A binder for this site on the MerR HTH family regulatory protein from Lachnospiraceae faces a mixed chemical problem. Greasy side chains lie among lysines and glutamates, across both helices and loops, so covering the nonpolar surface risks cutting charged groups off from water.

Target sequence: MEKKMTSGEIAEKTGVSQKALRLYDEKGLLKPVGYTEGNYRLYDNESLAVLEKIIALKHVGFTFKGYRD

Starting minibinder, 93 residues: SREVFGLRYGVLDTLVELNRGNRKKSIKKLRKLKKKLKKFTADEYIAAAHRARRRLQKKYRNDPEALRQLEPVHLAAVLAASKEGEELFGPDN

Predicted structure:
């Protein structure tokens, strides 16, 4: 019922690339909530909340190189 | 150990609550937790993941919004601790 965002719209809003959104989908990290007639990915506000948390992890630098060998 | 569990629990809980409180305070807390990663191997950190996730599921049992955020946040944190995380969080993404 609520308006959904395309990959282009959510990318513009967040600064996350459309390539990253495809990768997050492939890894199961952020799945679209639906698809357009043209088979483009759709996201909702809950998707945006998840994406903001992913951005926070990236910004702080939680990476495998920060752990003990 | 109890220390690695606490670290994993703290990261997940802070992320689940990220949009509900003071964002600057949450980011500062995440930075403090990140500094402790070098005390443990990635495998040790990942091994604590299921215990921390289950404990937070209990904490948020009456909070469906938080529960829906927990699973992708948990996965993101696990992937960030893996070699796969280089791809996910690299310069192209």
């Amino acid at each position: 019922m609520e308006k959904k965002m395309t990959s282009g719209e959510i990318a513009e809003k967040t600064g996350v690339s459309q390539k990253a959104l495809r990768l997050y989908d492939e890894k199961g990290l952020l799945k679209p909530v639906g698809y357009t007639e043209g088979n483009y990915r759709l996201y909702d506000n809950e998707s945006l909340a998840v994406l903001e948390k992913i951005i926070a992890l990236k910004h702080v630098g939680f990476t495998f190189k920060g752990y003990r060998d | 150990s109890r220390e690695v569990f606490g670290l994993r629990y703290g990261v997940l809980d802070t992320l689940v609550e990220l949009n509900r409180g003071n964002r600057k305070k949450s980011i500062k807390k995440l930075r403090k937790l990140k500094k402790k990663l070098k005390k443990f191997t990635a495998d040790e950190y990942i091994a604590a993941a299921h215990r921390a996730r289950r404990r937070l599921q209990k904490k948020y049992r009456n909070d469906p919004e938080a529960l829906r955020q927990l699973e992708p946040v948990h996965l993101a944190a696990v992937l960030a601790a893996s070699k796969e995380g280089e791809e996910l969080f690299g310069p192209d993404n």

The structures and binding effects described here may be plausible, but all are computed rather than measured. Each step makes two replacements in the reference, the best binder so far, so neither can take sole credit or blame.

Problem 1. The binder takes K to F at position 34 and L to I at position 37, both in helix 2. K34 rests on target V60, G61 and F62, and L37 on target F62 and Y67. How does the pair fare?

Solution. It scores far below the reference. No reliable bound arrangement emerges, so contacts cannot explain the loss.

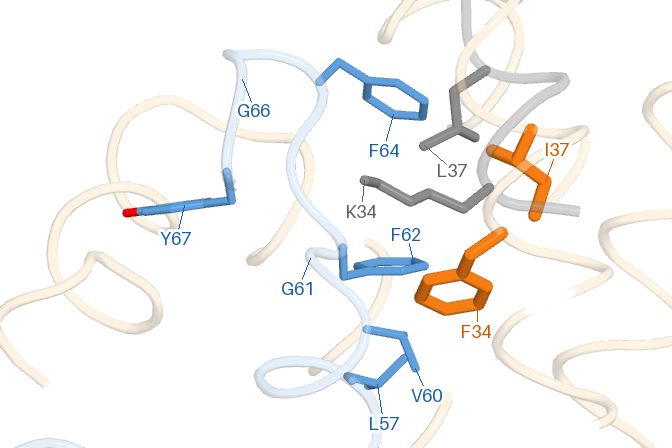
K to F at position 34 and L to I at position 37 near target V60 and F62, with old side chains gray, new ones orange and target residues blue. These views use one predicted model apiece and draw its polar contacts as dashes; the text goes by what most predictions agree on, which may be fewer bonds.

Problem 2. What follows from K to V at position 38 and R to K at position 68? Binder K38 grazes target G66, Y67 and R68, while the binder's own R68, in helix 4, forms a salt bridge with target E46.

Solution. The design comes out behind in the prediction. V38 gains a backbone hydrogen bond with target R68, but K68 meets target E46 without the salt bridge. Arginine's longer reach may suit that pairing.

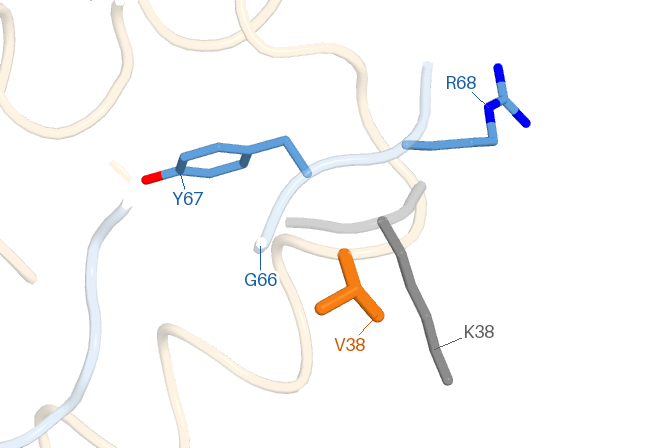
K to V at position 38, beside target G66, Y67 and R68.

Problem 3. In helix 4, Q69 lies against target K53 and A77 skims target L57. What comes of Q to N at position 69 and A to I at position 77?

Solution. The pair is computed to be unfavorable. N69 keeps its partner and I77 reaches target L57, but binder A80 leaves target F62. Added bulk may shift the helix.

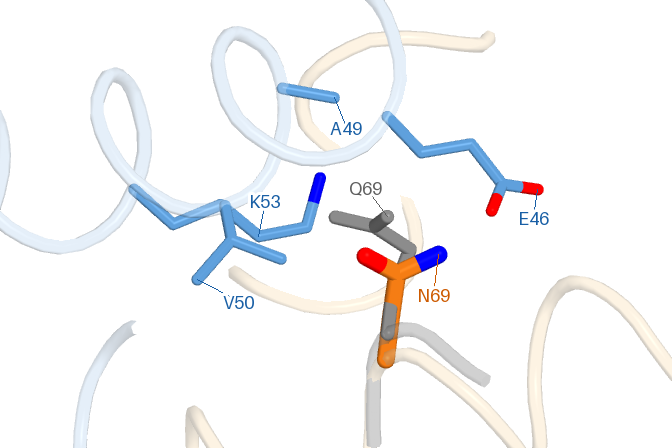
Q to N at position 69, with target E46, A49, V50 and K53.

Problem 4. This step makes L to F at position 15, where helix 1 meets target L57, and T to I at position 41, where a loop meets target R68. What is the effect?

Solution. The variant is far inferior by the score and has no dependable placement on the target. One possibility is that the ring overfills leucine's space.

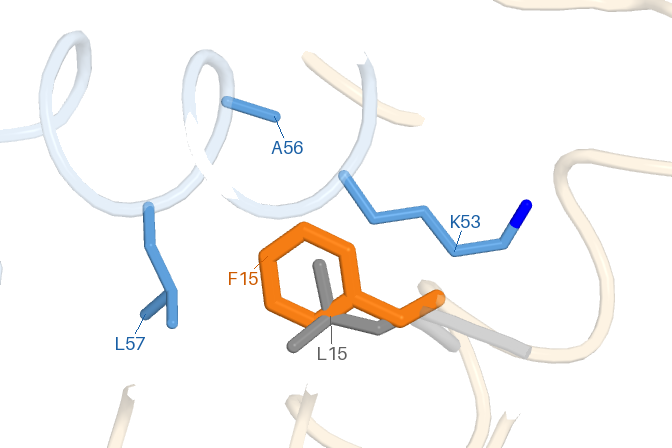
L to F at position 15, near target K53, A56 and L57.

Problem 5. Binder A81 contacts target Y67, and K83 brushes target F64. How do A to T at position 81 and K to A at position 83 compare?

Solution. They score below the reference. T81 meets target F64 instead, and A83 has no lasting partner. Binder L30 loses target F62, and binder K39 and F40 lose their backbone bonds to target R68, suggesting a disturbed fit along the target loop.

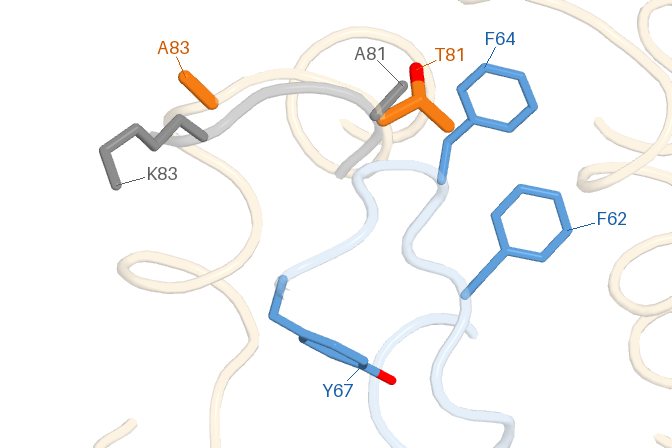
A to T at position 81 and K to A at position 83, with target F62, F64 and Y67.

Problem 6. What happens with K to M at position 34 and F to Y at position 40? K34 covers target V60, G61 and F62, while F40 shares a backbone hydrogen bond with target R68.

Solution. The prediction puts this design behind. M34 retains only target V60, Y40 disengages, and binder V11 and L30 lose target F62, despite gains elsewhere. Methionine lacks the charged tip that may suit this loop's carbonyls.

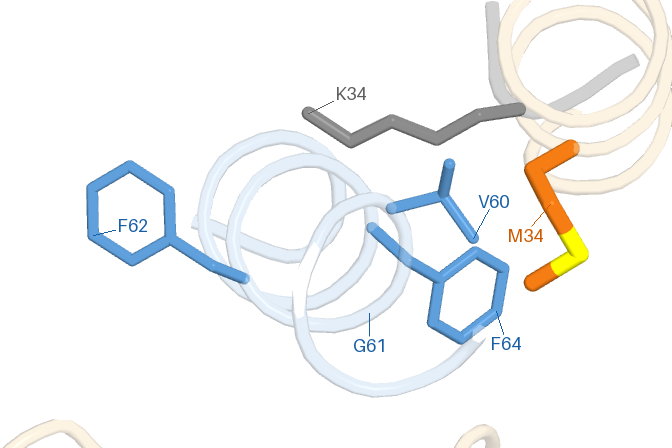
K to M at position 34, against target V60, G61, F62 and F64.

Problem 7. Binder A42 lightly touches target Y67 and R68, and E86 leans on target F64. What do A to Y at position 42 and E to I at position 86 do?

Solution. They are computed to be unfavorable. Neither new residue holds a steady contact, and the backbone bonds to target R68 disappear. Extra nonpolar surface presumably offers little without a partner.

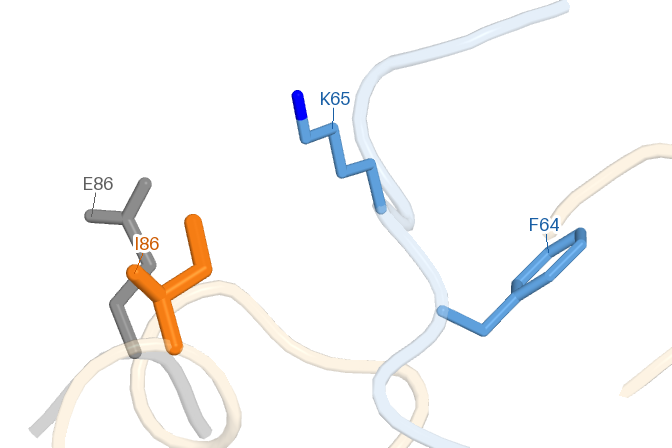
E to I at position 86, near target F64 and K65.

Problem 8. Consider V to I at position 16, which grazes target K53, and P to D at position 72, where helix 4 sits on target V50. Where does the design land?

Solution. It comes out far behind in the prediction. Both positions keep their neighbors, so the contacts offer no clear cause. Placing a carboxylate against valine may carry a heavy cost in lost hydration.

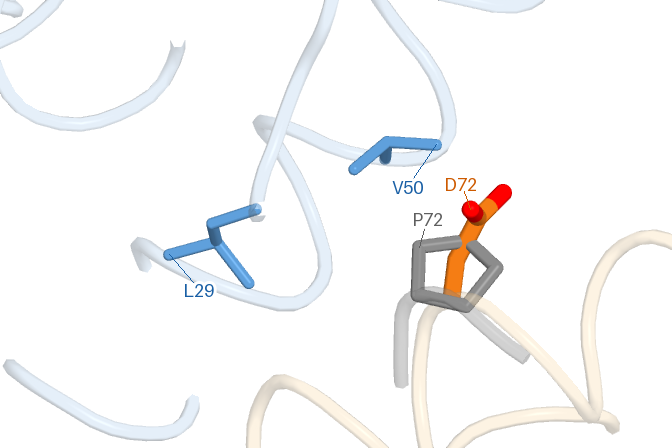
P to D at position 72, with target L29 and V50.

Problem 9. The backbone of binder K39 bonds to target R68, and binder R68 pairs with target E46. What results from K to G at position 39 and R to A at position 68?

Solution. The result is inferior by the score. G39 loses its contact and A68 hardly reaches target E46. As in step 2, the missing salt bridge is a plausible cause.

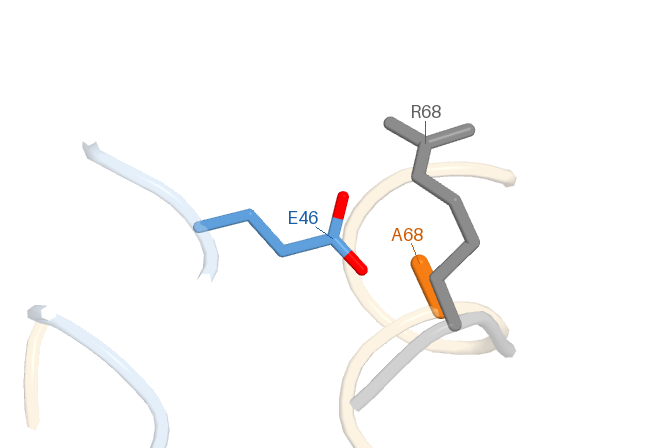
R to A at position 68, opposite target E46.

Problem 10. Loop residue R20 has no regular target partner, while Y45 in helix 3 lies on target Y67. How do R to E at position 20 and Y to R at position 45 fare?

Solution. They come out ahead in the prediction, and both enter the reference. R45 keeps target Y67 and E20 remains free. Binder R23 gains a hydrogen bond to the backbone of target E52 and binder I27 meets target H59, while binder positions 39 to 41 release target R68. The benefit may be indirect, through a reseating of helix 2.

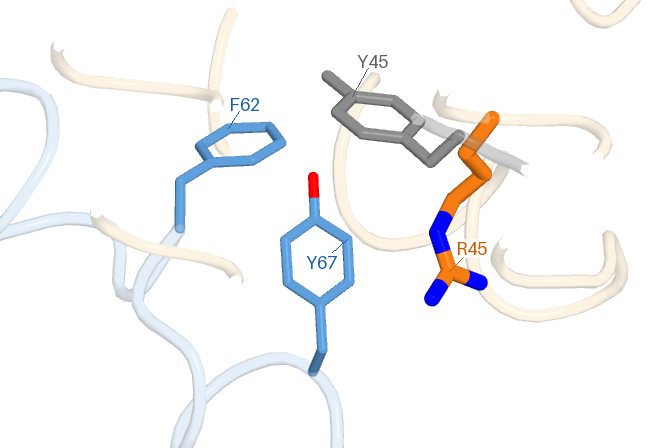
Y to R at position 45, beside target F62 and Y67.

Problem 11. Binder L37 now rests on target F62, and Q69 skims target E46, A49, V50 and K53. What about L to I at position 37 with Q to W at position 69?

Solution. This pair scores below the reference. W69 presses on all four neighbors, but I37 nearly leaves target F62 and binder L18 loses its packing on target K53. The large ring may displace existing contacts.

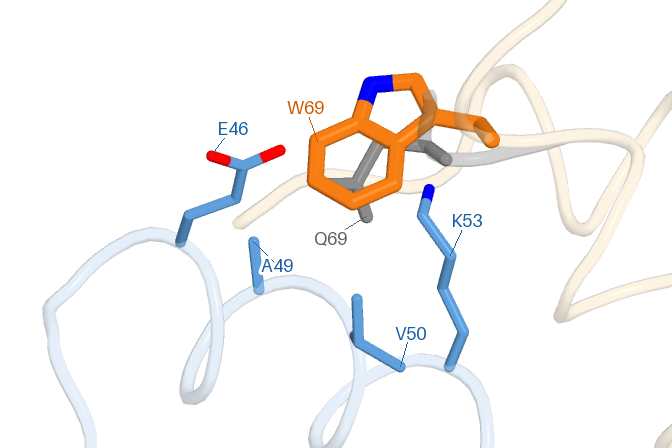
Q to W at position 69, with target E46, A49, V50 and K53.

Problem 12. Helix 2 takes R to V at position 23 and L to W at position 30. R23 makes a salt bridge and a hydrogen bond with target E52, and L30 nestles against target V60 and F62. What follows?

Solution. The step is computed to be strongly unfavorable, with no trustworthy complex to inspect. Losing the charge pair and crowding the target loop are both possible reasons.

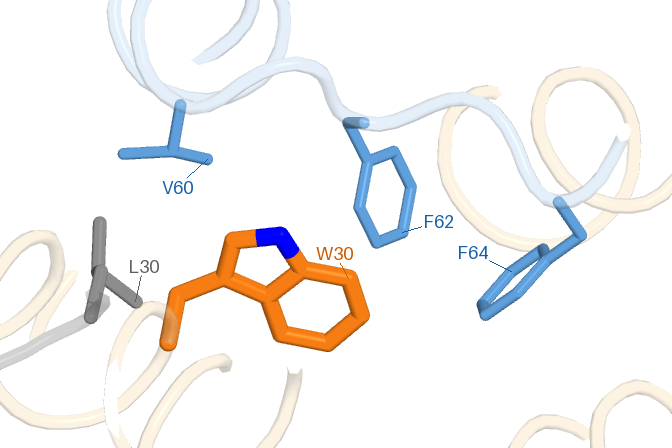
L to W at position 30, near target V60, F62 and F64.

Problem 13. Binder I27 contacts target H59 and V60, while terminal N93 has no stable partner. What is the effect of I to F at position 27 and N to W at position 93?

Solution. The design falls behind in the prediction. F27 adds target A56, and W93 engages target Y24, I54 and K58. However, binder K34 loses target V60 and binder R23 loses its bond to the backbone of target E52, which may outweigh the gains.

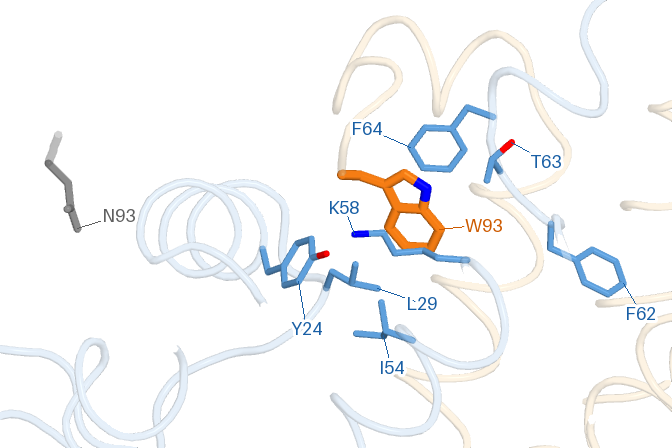
N to W at position 93, near target Y24, I54 and K58, with the old binder overlaid on the new pose.

Problem 14. Helix 4 takes E to V at position 65, which brushes target E46, and A to H at position 81, which brushes target F62, F64 and Y67. How does it compare?

Solution. It scores about level, and the reference stands. Both new side chains make only glancing contact, probably too little to matter.

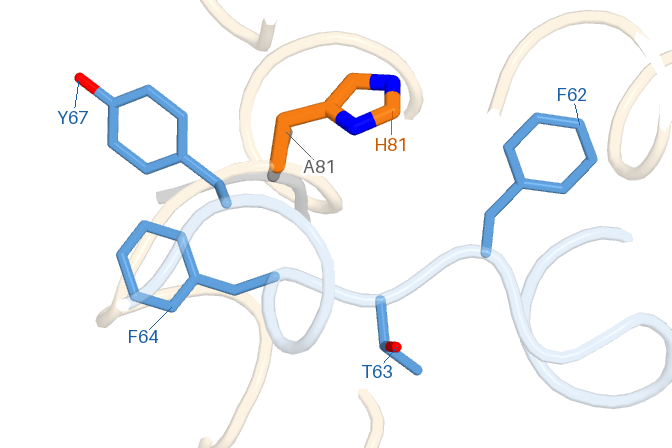
A to H at position 81, with target F62, F64 and Y67.

Problem 15. What comes of L to W at position 18, a loop residue lying on target K53, and L to T at position 75, where helix 4 meets target L29?

Solution. By the score, the variant is inferior. W18 spreads over target E52, K53 and A56 and hydrogen bonds to that glutamate, but T75 scarcely reaches target L29, and binder I27 loses target H59. Threonine may be too short and polar here.

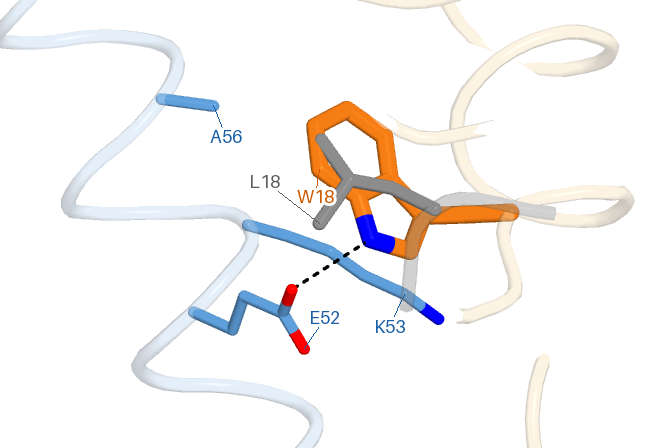
L to W at position 18, beside target E52, K53 and A56.

Problem 16. R8 in helix 1 grazes target F62 and Y67, and L79 in helix 4 has no consistent contact. What do R to M at position 8 and L to Y at position 79 bring?

Solution. The design is superior by the score and becomes the reference. M8 stays free, while Y79 lies against target K27 and hydrogen bonds to its backbone, plausibly adding an anchor. Binder K34, L37 and K38 gather on target F64, with K34 giving up target V60 and L37 giving up target F62.

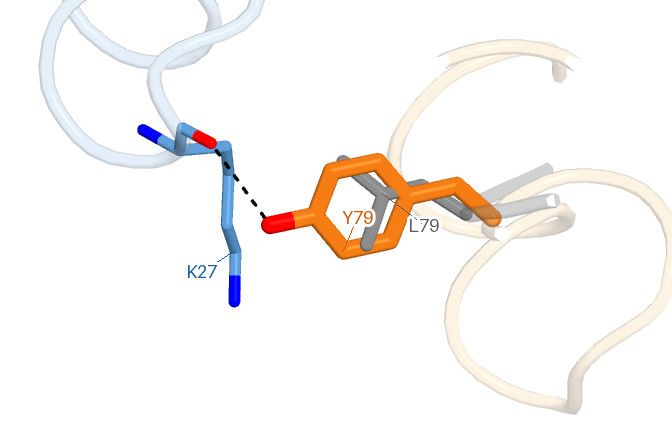
L to Y at position 79, next to target K27.

Problem 17. The backbone of binder V16 bonds to target K53, while E87 touches target L23 and forms a salt bridge with target K27. How do V to P at position 16 and E to D at position 87 fare?

Solution. They score far below the reference. Binder positions 15 and 16 lose their backbone bonds to target K53, and D87 lacks the salt bridge. Proline probably distorts the end of helix 1, and aspartate may be too short.

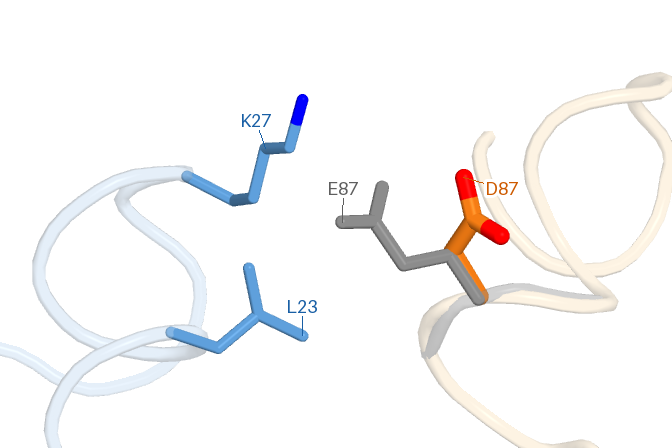
E to D at position 87, with target L23 and K27.

Problem 18. Binder I27 meets target H59 and V60, and K34 bonds to the backbone of target G61 while touching target F62 and F64. What happens with I to L at position 27 and K to R at position 34?

Solution. The prediction is roughly a tie, and neither replacement is kept. L27 adds target A56, and R34 bonds to the backbones of target G61 and T63. Both seem to preserve the original chemistry.

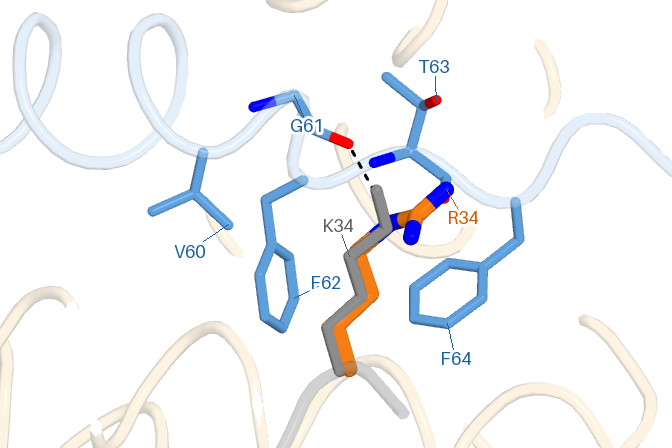
K to R at position 34, along target V60 through F64.

Problem 19. Binder L30 sits on target V60 and F62, and Q69 on target K53. What results from L to Y at position 30 and Q to V at position 69?

Solution. The pair is computed to be highly unfavorable. Both keep their partners, but binder V11 loses target F62, and binder I27 and R31 lose target H59. As in step 12, a large ring at position 30 may push helix 2 out of place.

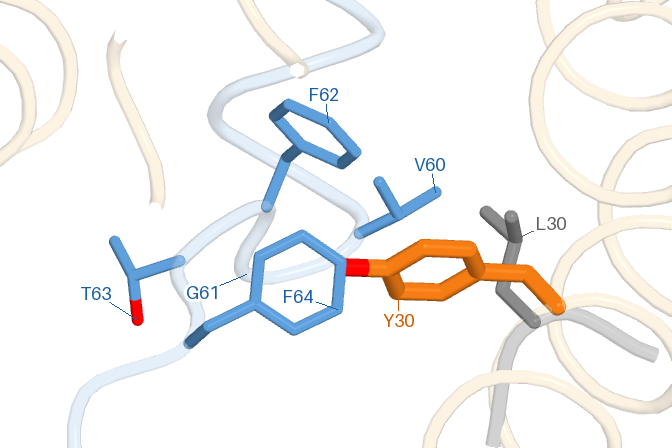
L to Y at position 30, near target V60 and F62, with the old binder overlaid on the new pose.

The best design overall comes from step 16 and scores far above the start. It carries R to M at position 8, R to E at position 20, Y to R at position 45 and L to Y at position 79, and its interface is predicted with confidence.

Final sequence: SREVFGLMYGVLDTLVELNEGNRKKSIKKLRKLKKKLKKFTADERIAAAHRARRRLQKKYRNDPEALRQLEPVHLAAVYAASKEGEELFGPDN

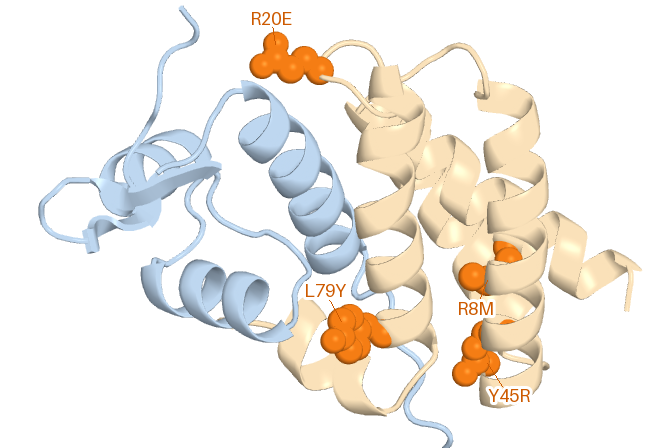
The final complex, with the target pale blue, the binder pale orange and side chains that differ from the start as orange spheres.

The predictions favor a core of moderately sized nonpolar side chains: binder L15 on target L57, V11 and L30 around target F62, isoleucine or leucine at position 27 by target V60, P72 on target V50, and L75 on target L29. Around it they favor long charged residues, with binder R23, R68 and E87 pairing with target E52, E46 and K27 respectively. Lysine or arginine at binder position 34 and tyrosine at 79 supply hydrogen bonds to the target backbone.

Because replacements come in pairs, the cautions are inferences. The predictions argue against large rings at binder positions 15 and 30, aspartate at 72, proline at 16, shortened salt-bridge partners, and bulk that gains new contacts at the expense of established ones.